# Fitting an antibody Fv to an acyl carrier protein

How does an antibody grip a surface with so few large side chains to hold? This site, on an acyl carrier protein from an Actinomycetes bacterium, combines an alanine-rich helix, a few larger nonpolar residues, a polar rim and the end of the chain. The binder has to cover the greasy parts without stranding the polar groups beside them.

Target: MNGHKAAGDAVRALVLDEVLRIAPDIEPSALDDTADLRRTADLDSLDFQTLIEAIAARTGVVVPEGDYQQVRSLQGMTDYISSRMG

Starting design: VH: QVQLVQSGAEVKKPGSSVKVSCKASGGTLRNLYFSWVRQAPGQGLEWMGGIYLTIDFTNYAQKFQGRVTITADESTSTAYMELSSLRSEDTAVYYCARLEIPIGTLLFWGQGTLVTVSS VL: DIVMTQSPDSLAVSLGERATINCKSSQSLYNSKTQKNKLAWYQQKPGQPPKLLIYWASTRASGVPDRFSGSGSGTDFTLTISSLQAEDVAVYYCQQNHDFTYTFGQGTKVEIK

Modelled complex:
């Protein structure tokens, strides 16, 4: 019945996993899902592009550069990916 | 190009279980999603559930919740569907199908596996 | 689960004539994030697995002839075969893929009159 919500939680876990691969010093419990990941995780432009490409490789969802505004936060990325997975 | 090859036909007694396999090969994307759809003789298509490998997420149709288990082995690119407590009305062709992202539809289908449940 | 209802259950159409199949869902299939209606149409011939014809309500899958078109939004959708050919004799299914479930309509059998 609530398959989209449960899938959203699974997508969030995948995104967080990729963030932690790039920025292993982050405490997951300290993340604000709505905060800008580049600031929160101290990601430069190359790190952020690496994150997006890693997620695309695992999920099949490509985020074009024109959509980067929608995926700046953990919540934004989760919503973007899960709405396009199915 | 993606190919889905399923295990062979099975004959089962009521009350038993069946496990059907679906091996994926080819294509440029990883095997992200496997879905299972069945069709009883002369009847329509019925979605049973699916597994999203990369997010470790499995979703079942309400009708089959509790009787169906869908799993996958990423190392062999093989998905499995197990249906327990079989009854005669479970006699059907069982298809695996792969979801294509971002389209979100079942684009690639296996050849189907006939499961016959009879005493 | 979202219920998908097709009409008619069967349809007989003369060669070269128009066939129209309707599909109604119990909930809106519109996804505001992607601005797509999560509705697909499949064709199935005897002894074969289904073949995808239309996705996102109106987008033809690769290799599908122009005579197949899909329309509609929200809860009401239509598959149209503008000039029925002999090879179009099949059962047609609508299917929703909204909310990570994939329910099918009951099917519509299309025959030559």
């Amino acid at each position: 019945m609530n398959g989209h919500k449960a899938a959203g939680d699974a997508v969030r876990a995948l995104v967080l996993d990729e963030v932690l691969r790039i920025a292993p010093d982050i405490e997951p419990s300290a993340l604000d899902d709505t905060a800008d990941l580049r600031r929160t995780a101290d990601l430069d432009s190359l790190d952020f592009q690496t994150l997006i490409e890693a997620i695309a490789a695992r999920t099949g969802v490509v985020v074009p550069e024109g959509d980067y505004q929608q995926v700046r936060s953990l919540q934004g990325m989760t919503d973007y990916i899960s709405s396009r997975m199915g | 190009q993606v190919q889905l090859v399923q295990s062979g036909a099975e004959v089962k007694k009521p009350g038993s279980s069946v496990k059907v396999s679906c091996k994926a090969s080819g294509g440029t994307l990883r095997n992200l999603y496997f879905s299972w759809v069945r069709q009883a003789p002369g009847q329509g298509l019925e979605w049973m559930g699916g597994i999203y490998l990369t997010i470790d997420f499995t979703n079942y149709a309400q009708k089959f919740q509790g009787r169906v288990t869908i799993t996958a082995d990423e190392s062999t690119s093989t998905a499995y569907m197990e249906l327990s407590s079989l009854r005669s009305e479970d006699t059907a062709v069982y298809y695996c199908a792969r979801l294509e992202i971002p389209i979100g539809t079942l684009l690639f289908w296996g050849q189907g596996t006939l499961v016959t449940v009879s005493s | 689960d979202i219920v998908m209802t097709q009409s008619p259950d069967s349809l007989a159409v003369s060669l070269g004539e128009r066939a129209t199949i309707n599909c109604k869902s119990s909930q809106s299939l519109y996804n505001s994030k992607t601005q797509k209606n999560k509705l697909a149409w499949y064709q199935q011939k005897p002894g074969q697995p289904p073949k995808l014809l239309i996705y996102w309500a109106s987008t033809r899958a690769s290799g599908v002839p122009d005579r197949f078109s899909g329309s509609g939004s929200g809860t009401d959708f239509t598959l149209t075969i503008s000039s029925l050919q002999a090879e179009d004799v099949a059962v047609y299914y609508c299917q929703q893929n909204h909310d990570f479930t994939y329910t099918f309509g009951q099917g519509t059998k299309v025959e030559i009159k």

HC and LC mark the binder's heavy and light chains, each numbered sequentially. All structures and outcomes here are computed predictions, with nothing measured. Each trial modifies the best design so far and is compared with it.

## Trial 1: LC K38V

LC K38, in CDR-L1, hydrogen-bonds to the backbone of target S83. With valine there, predicted binding is about the same, so lysine stays. The valine finds no lasting contact, while LC D99 and LC F100 gain backbone hydrogen bonds to target G86. The lysine's bond seems dispensable or easily offset.

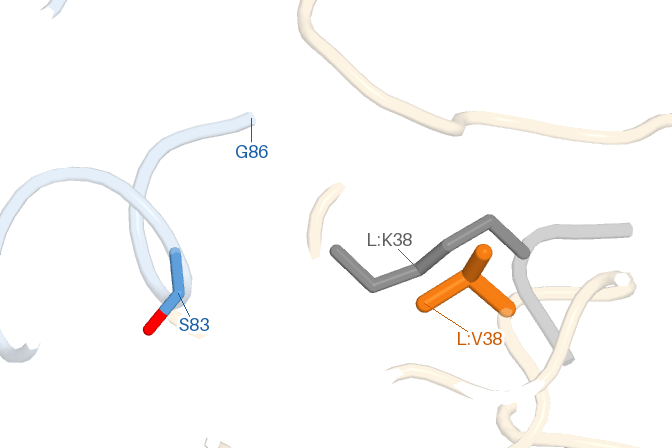
LC K38V near target S83 and G86, with the old side chain gray, the new one orange and target residues blue. In every panel, a dashed line is a polar contact in that particular model; the text follows the consensus of the predictions, so the two can differ.

## Trial 2: HC F57W

HC F57, in CDR-H2, rests on target A6 and A7. Tryptophan leaves predicted binding essentially unchanged and is not adopted. It spreads over target H4 through A7 and A10, and hydrogen-bonds to the K5 backbone. Phenylalanine may already cover the surface that matters.

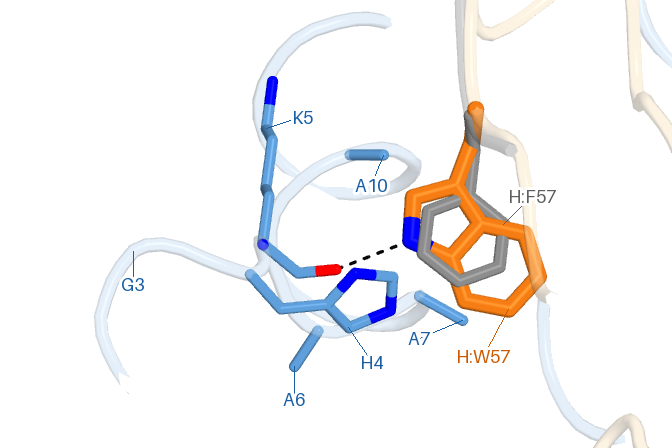
HC F57W beside target H4, K5, A6, A7 and A10.

## Trial 3: HC F57A

Alanine now replaces the same ring over target A6 and A7. Predicted binding is much weaker, and phenylalanine stays. The complex has no reliable modelled arrangement, so new contacts cannot be read. Alanines leave a helix face fairly flat, and a broad ring probably covers it as a methyl group cannot.

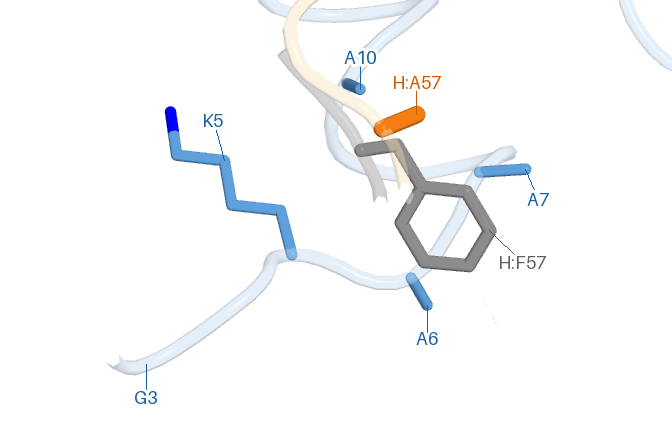
HC F57A with target A6, A7 and A10.

## Trial 4: HC G104N and LC Y102H

HC G104, in CDR-H3, has no consistent target contact, and LC Y102, in CDR-L3, only grazes target G86. The pair gives stronger predicted binding and becomes the best design so far.

HC N104 packs against target M85 and hydrogen-bonds to its backbone, while LC H102 makes no stable contact. LC K33 also reaches target D79, and LC D99 bonds to the G86 backbone. An amide is a plausible partner for exposed backbone, but neither mutation is tested alone, so the credit belongs to the pair.

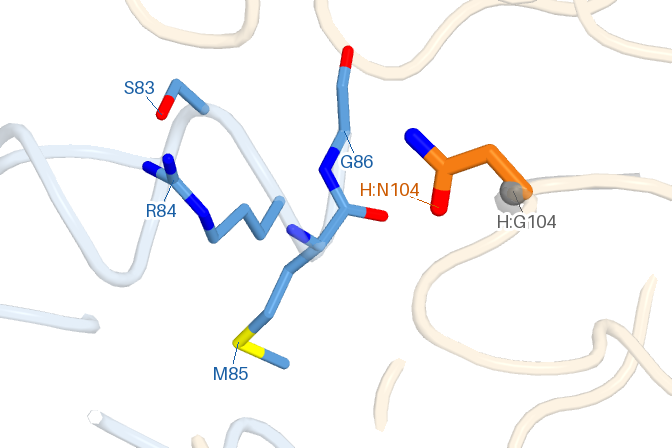
HC G104N near target S83, R84, M85 and G86.

## Trial 5: HC L99T

HC L99, in CDR-H3, does not regularly touch the target. Threonine makes predicted binding weaker and is discarded. It makes no contact either, but HC Y33 loses its hold on target M85 and the T59 backbone, and HC N104 shifts its hydrogen bond from M85 to R84. The leucine may brace neighboring binder residues.

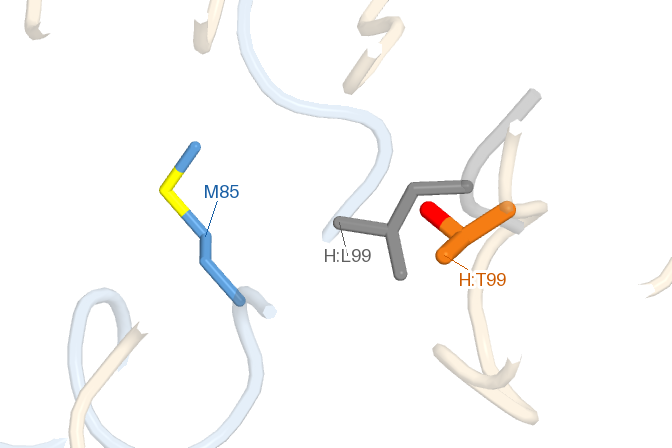
HC L99T with target M85.

## Trial 6: HC F57Y

HC F57 now lies against target K5, A6 and A7. Adding a hydroxyl makes no real difference to predicted binding, so phenylalanine remains. Tyrosine still covers A6 and A7. Together with the tryptophan and alanine results, this suggests that an aromatic face matters more than which ring supplies it.

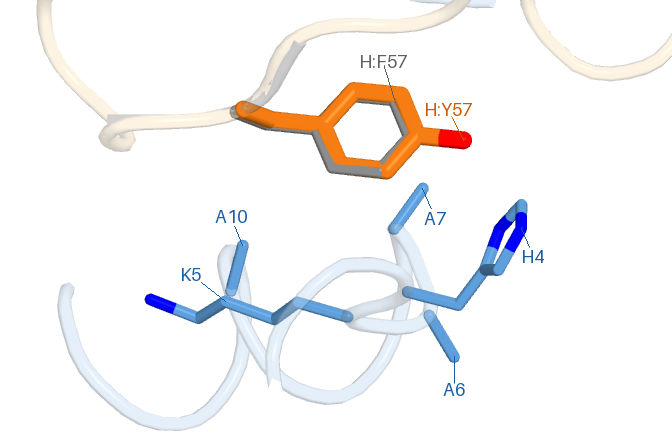
HC F57Y alongside target K5, A6 and A7.

## Trial 7: HC Y33N and LC F100Y

HC Y33, in CDR-H1, packs against target T59 and M85 and hydrogen-bonds to the T59 backbone. LC F100, in CDR-L3, contacts target A7, S82, M85 and G86, with a backbone-to-backbone bond to G86. Predicted binding holds level, and neither mutation is kept.

HC N33 loses contact, and HC T54 loses its bond to the target R58 backbone. LC Y100 retains most of the ring's packing and adds hydrogen bonding to target S82. Both mutations could be neutral, or their effects could cancel.

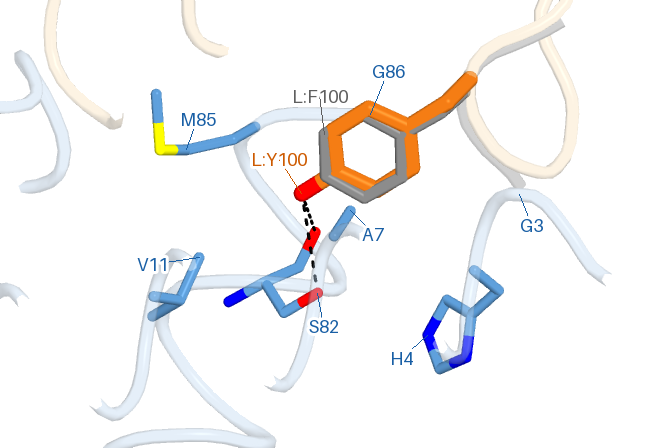
LC F100Y among target A7, S82, M85 and G86.

## Trial 8: HC Y33D

This time aspartate alone replaces the tyrosine that touches target T59 and M85. The result is weaker predicted binding, so tyrosine stays. Aspartate only brushes M85, and LC D99 loses its backbone bond to target G86. A carboxylate is probably costly beside a nonpolar methionine.

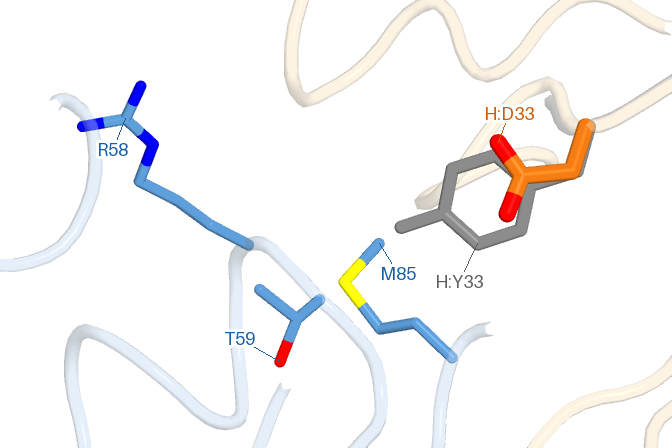
HC Y33D near target R58, T59 and M85.

## Trial 9: HC P102A

HC P102, in CDR-H3, makes only glancing contact with target R84. Predicted binding hardly moves with alanine, which is not carried forward. The contact disappears, suggesting that neither it nor proline's rigidity contributes much in this design.

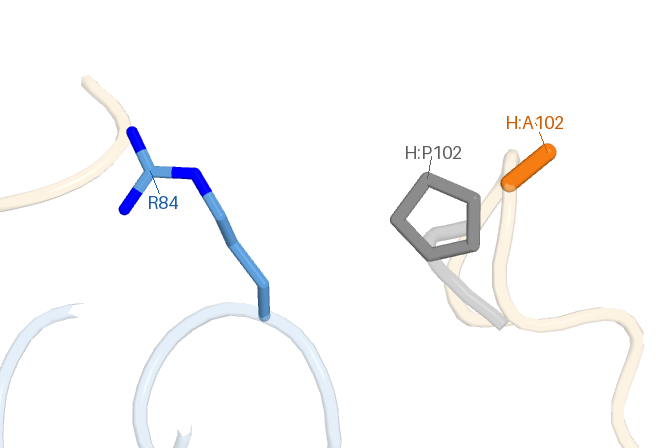
HC P102A next to target R84.

## Trial 10: HC I101Y and LC D99Y

HC I101, in CDR-H3, sits against target M85, and LC D99, in CDR-L3, bonds backbone to backbone with target G86. With both changed to tyrosine, predicted binding is weaker, and the pair is dropped.

HC Y101 contacts target G60, V61 and R84 instead, while LC Y99 reaches H4, A7 and S82. HC Y33 also comes away from M85. The new contacts may not repay the lost packing around that methionine, though the blame cannot be assigned to either mutation.

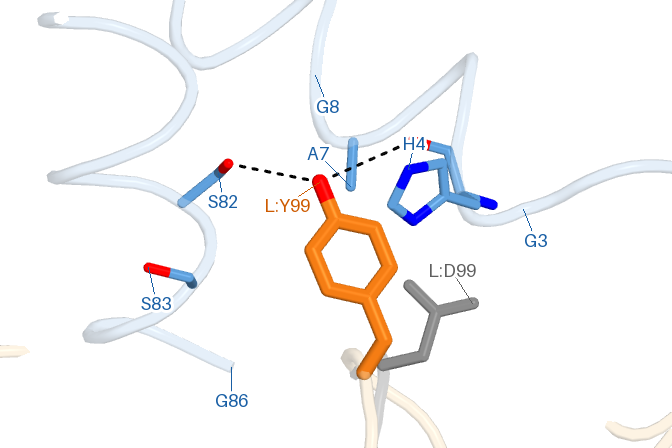
LC D99Y with target H4, A7, S82 and G86.

## Trial 11: LC F100L

Leucine replaces the ring that spans target A7, S82, M85 and G86. Predicted binding becomes much weaker, so phenylalanine is retained. Leucine touches only G86 and lacks the backbone bond, while HC Y33 and HC N104 lose contacts with M85. Hydrophobicity alone seems insufficient, as bridging the two helices apparently takes a broad ring.

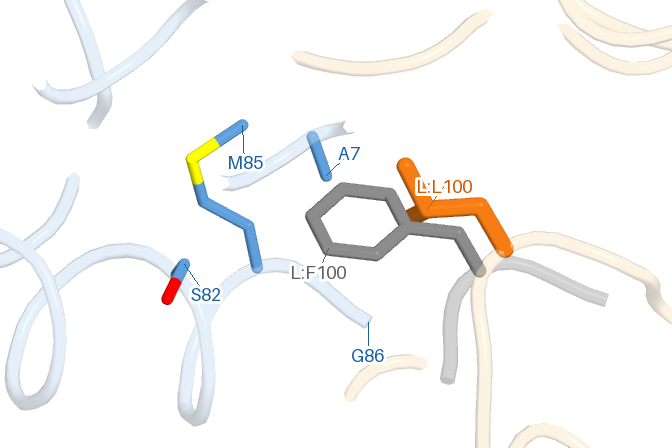
LC F100L facing target A7, S82, M85 and G86.

## Trial 12: HC Y33W

A larger ring takes the place of HC Y33, which contacts target T59 and M85. This variant has weaker predicted binding and is set aside. Tryptophan makes no lasting contact, and although HC N31 reaches T59, LC D99 loses its bond to target G86. The indole may be too bulky to settle here.

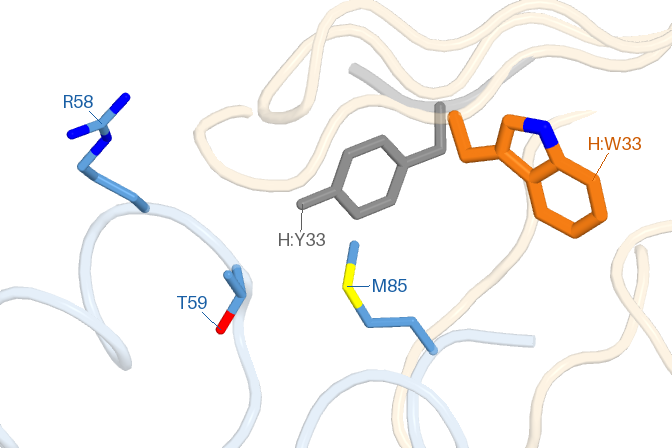
HC Y33W beside target R58, T59 and M85.

## Trial 13: LC N31Y

LC N31, in CDR-L1, just skims target S83. Predicted binding is weaker with tyrosine, so asparagine stays. The ring packs against S83 and hydrogen-bonds to target H4, and other hydrogen bonds appear nearby, while LC K33 loses its packing with target D79. These contacts do not clearly explain the decline.

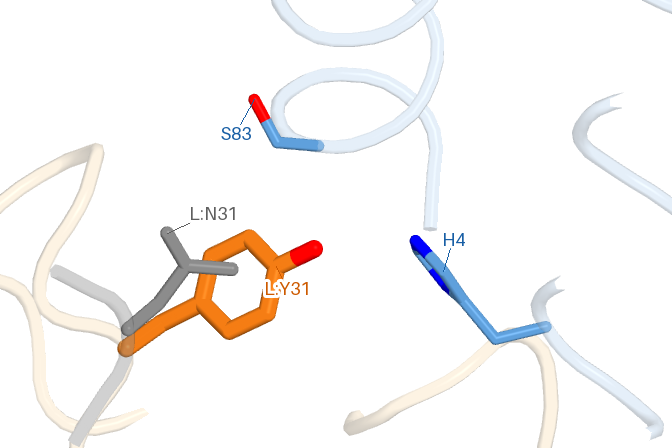
LC N31Y with target H4 and S83.

## Trial 14: HC Y33N and LC K33G

HC Y33 contacts target T59 and M85. LC K33, in CDR-L1, forms a salt bridge with target D79, packs against D79 and S83, and hydrogen-bonds through its backbone to R84. Replacing both leaves predicted binding about where it was, and the pair is not kept.

The asparagine makes no stable contact, and the glycine only grazes S83 and R84. Neither original side chain looks essential, perhaps in the lysine's case because water competes well with exposed salt bridges.

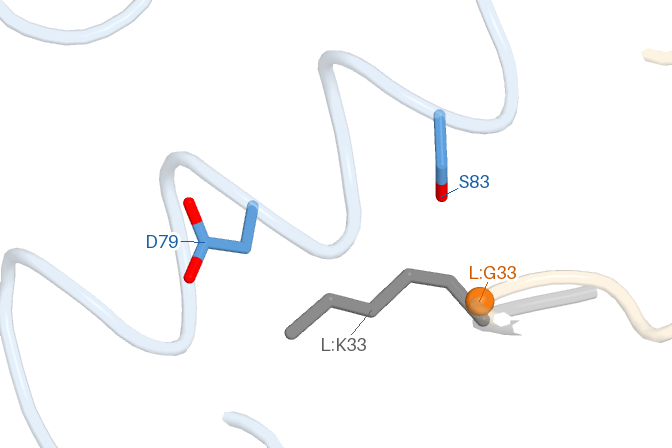
LC K33G near target D79 and S83.

## Trial 15: LC F100W

Tryptophan replaces the phenylalanine lying across target A7, S82, M85 and G86. Predicted binding is stronger, making this the best design so far. The indole keeps those contacts and the G86 backbone bond, and extends to target V11. Fuller coverage of this nonpolar patch is the likely reason, consistent with leucine's poor showing and tyrosine's apparent tolerance.

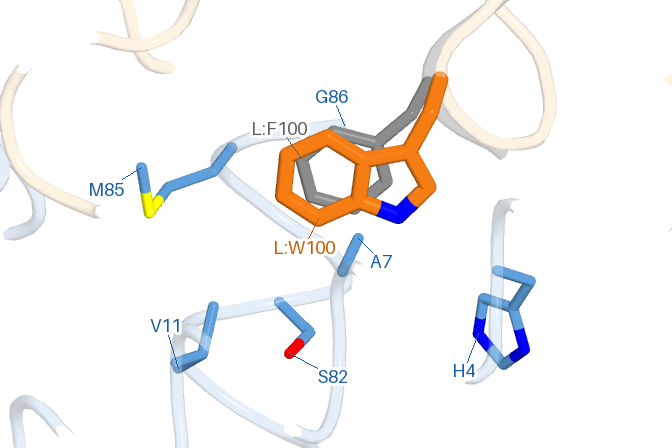
LC F100W among target A7, V11, S82, M85 and G86.

## Trial 16: HC Y33A

HC Y33 now hydrogen-bonds to the backbone of target R58 and T59 and packs against T59 and M85. Trimming it to alanine gives stronger predicted binding, and the mutation is carried forward.

Alanine has no consistent target contact, and HC Y52 and HC I55 lose packing with M85 and V11, respectively. However, HC P102 now packs against target R84, and HC N104 bonds to its backbone. A small, uncharged residue may let CDR-H3 settle better, which would fit the aspartate, tryptophan and paired asparagine results. The N104 bond also appears in variants with weaker predicted binding, so it cannot explain the gain alone.

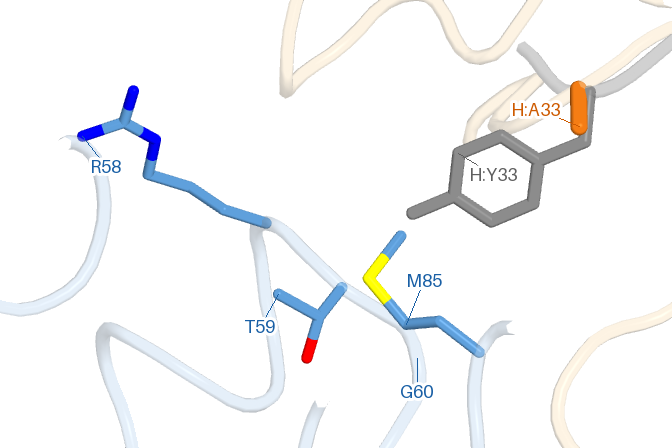
HC Y33A with target R58, T59, G60 and M85.

## Trial 17: HC N104E

HC N104 hydrogen-bonds to the backbone of target R84. Glutamate yields weaker predicted binding, so asparagine stays. The longer side chain packs against R84, M85 and G86 but loses the hydrogen bond, and HC P102 comes away from R84. A carboxylate cannot donate to a backbone carbonyl as an amide can, which may account for the loss.

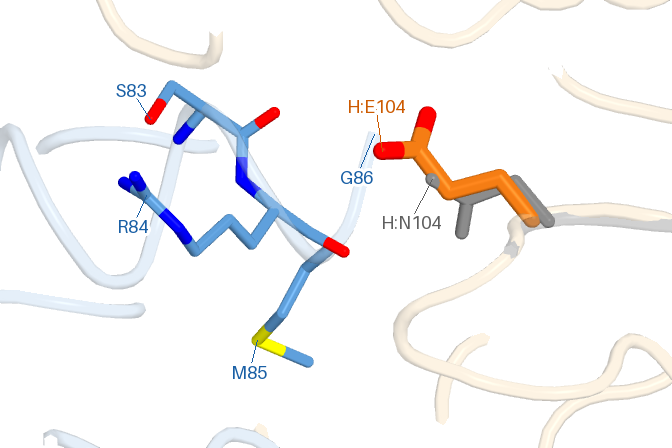
HC N104E beside target R84, M85 and G86.

## What this target wants from a binder

The best design overall carries HC Y33A, HC G104N, LC F100W and LC Y102H. Its predicted binding is much stronger than the starting design's, and its interface is modelled with confidence.

Final design: VH: QVQLVQSGAEVKKPGSSVKVSCKASGGTLRNLAFSWVRQAPGQGLEWMGGIYLTIDFTNYAQKFQGRVTITADESTSTAYMELSSLRSEDTAVYYCARLEIPINTLLFWGQGTLVTVSS VL: DIVMTQSPDSLAVSLGERATINCKSSQSLYNSKTQKNKLAWYQQKPGQPPKLLIYWASTRASGVPDRFSGSGSGTDFTLTISSLQAEDVAVYYCQQNHDWTHTFGQGTKVEIK

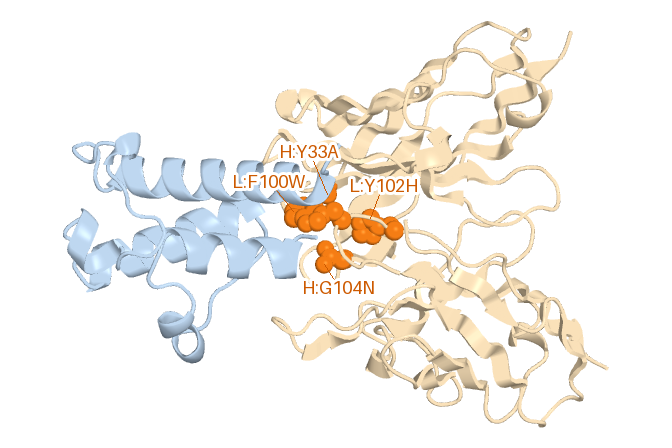
The whole final complex, with the target pale blue, the binder pale orange and side chains that differ from the start as orange spheres.

The predictions favor two aromatic anchors. LC 100 does best as tryptophan, spanning target A7, V11, S82, M85 and G86, while HC 57 accepts phenylalanine, tyrosine or tryptophan over A6 and A7. HC I55 and HC I101 add nonpolar packing around M85, though neither is varied alone.

The modelled hydrogen bonds go to target backbone: HC T54 to R58, HC N104 to R84, and the backbones of LC D99 and LC W100 to G86. A neutral amide is preferred over glutamate at HC 104, alanine does best at HC 33, and leucine beats threonine at HC 99 despite making no direct contact.

The predictions argue against giving up either aromatic anchor, placing an acid at HC 33 or HC 104, and adding bulk at HC 33 or LC 31. They also caution against judging a mutation by its new contacts alone, since those often come with unchanged or weaker predicted binding.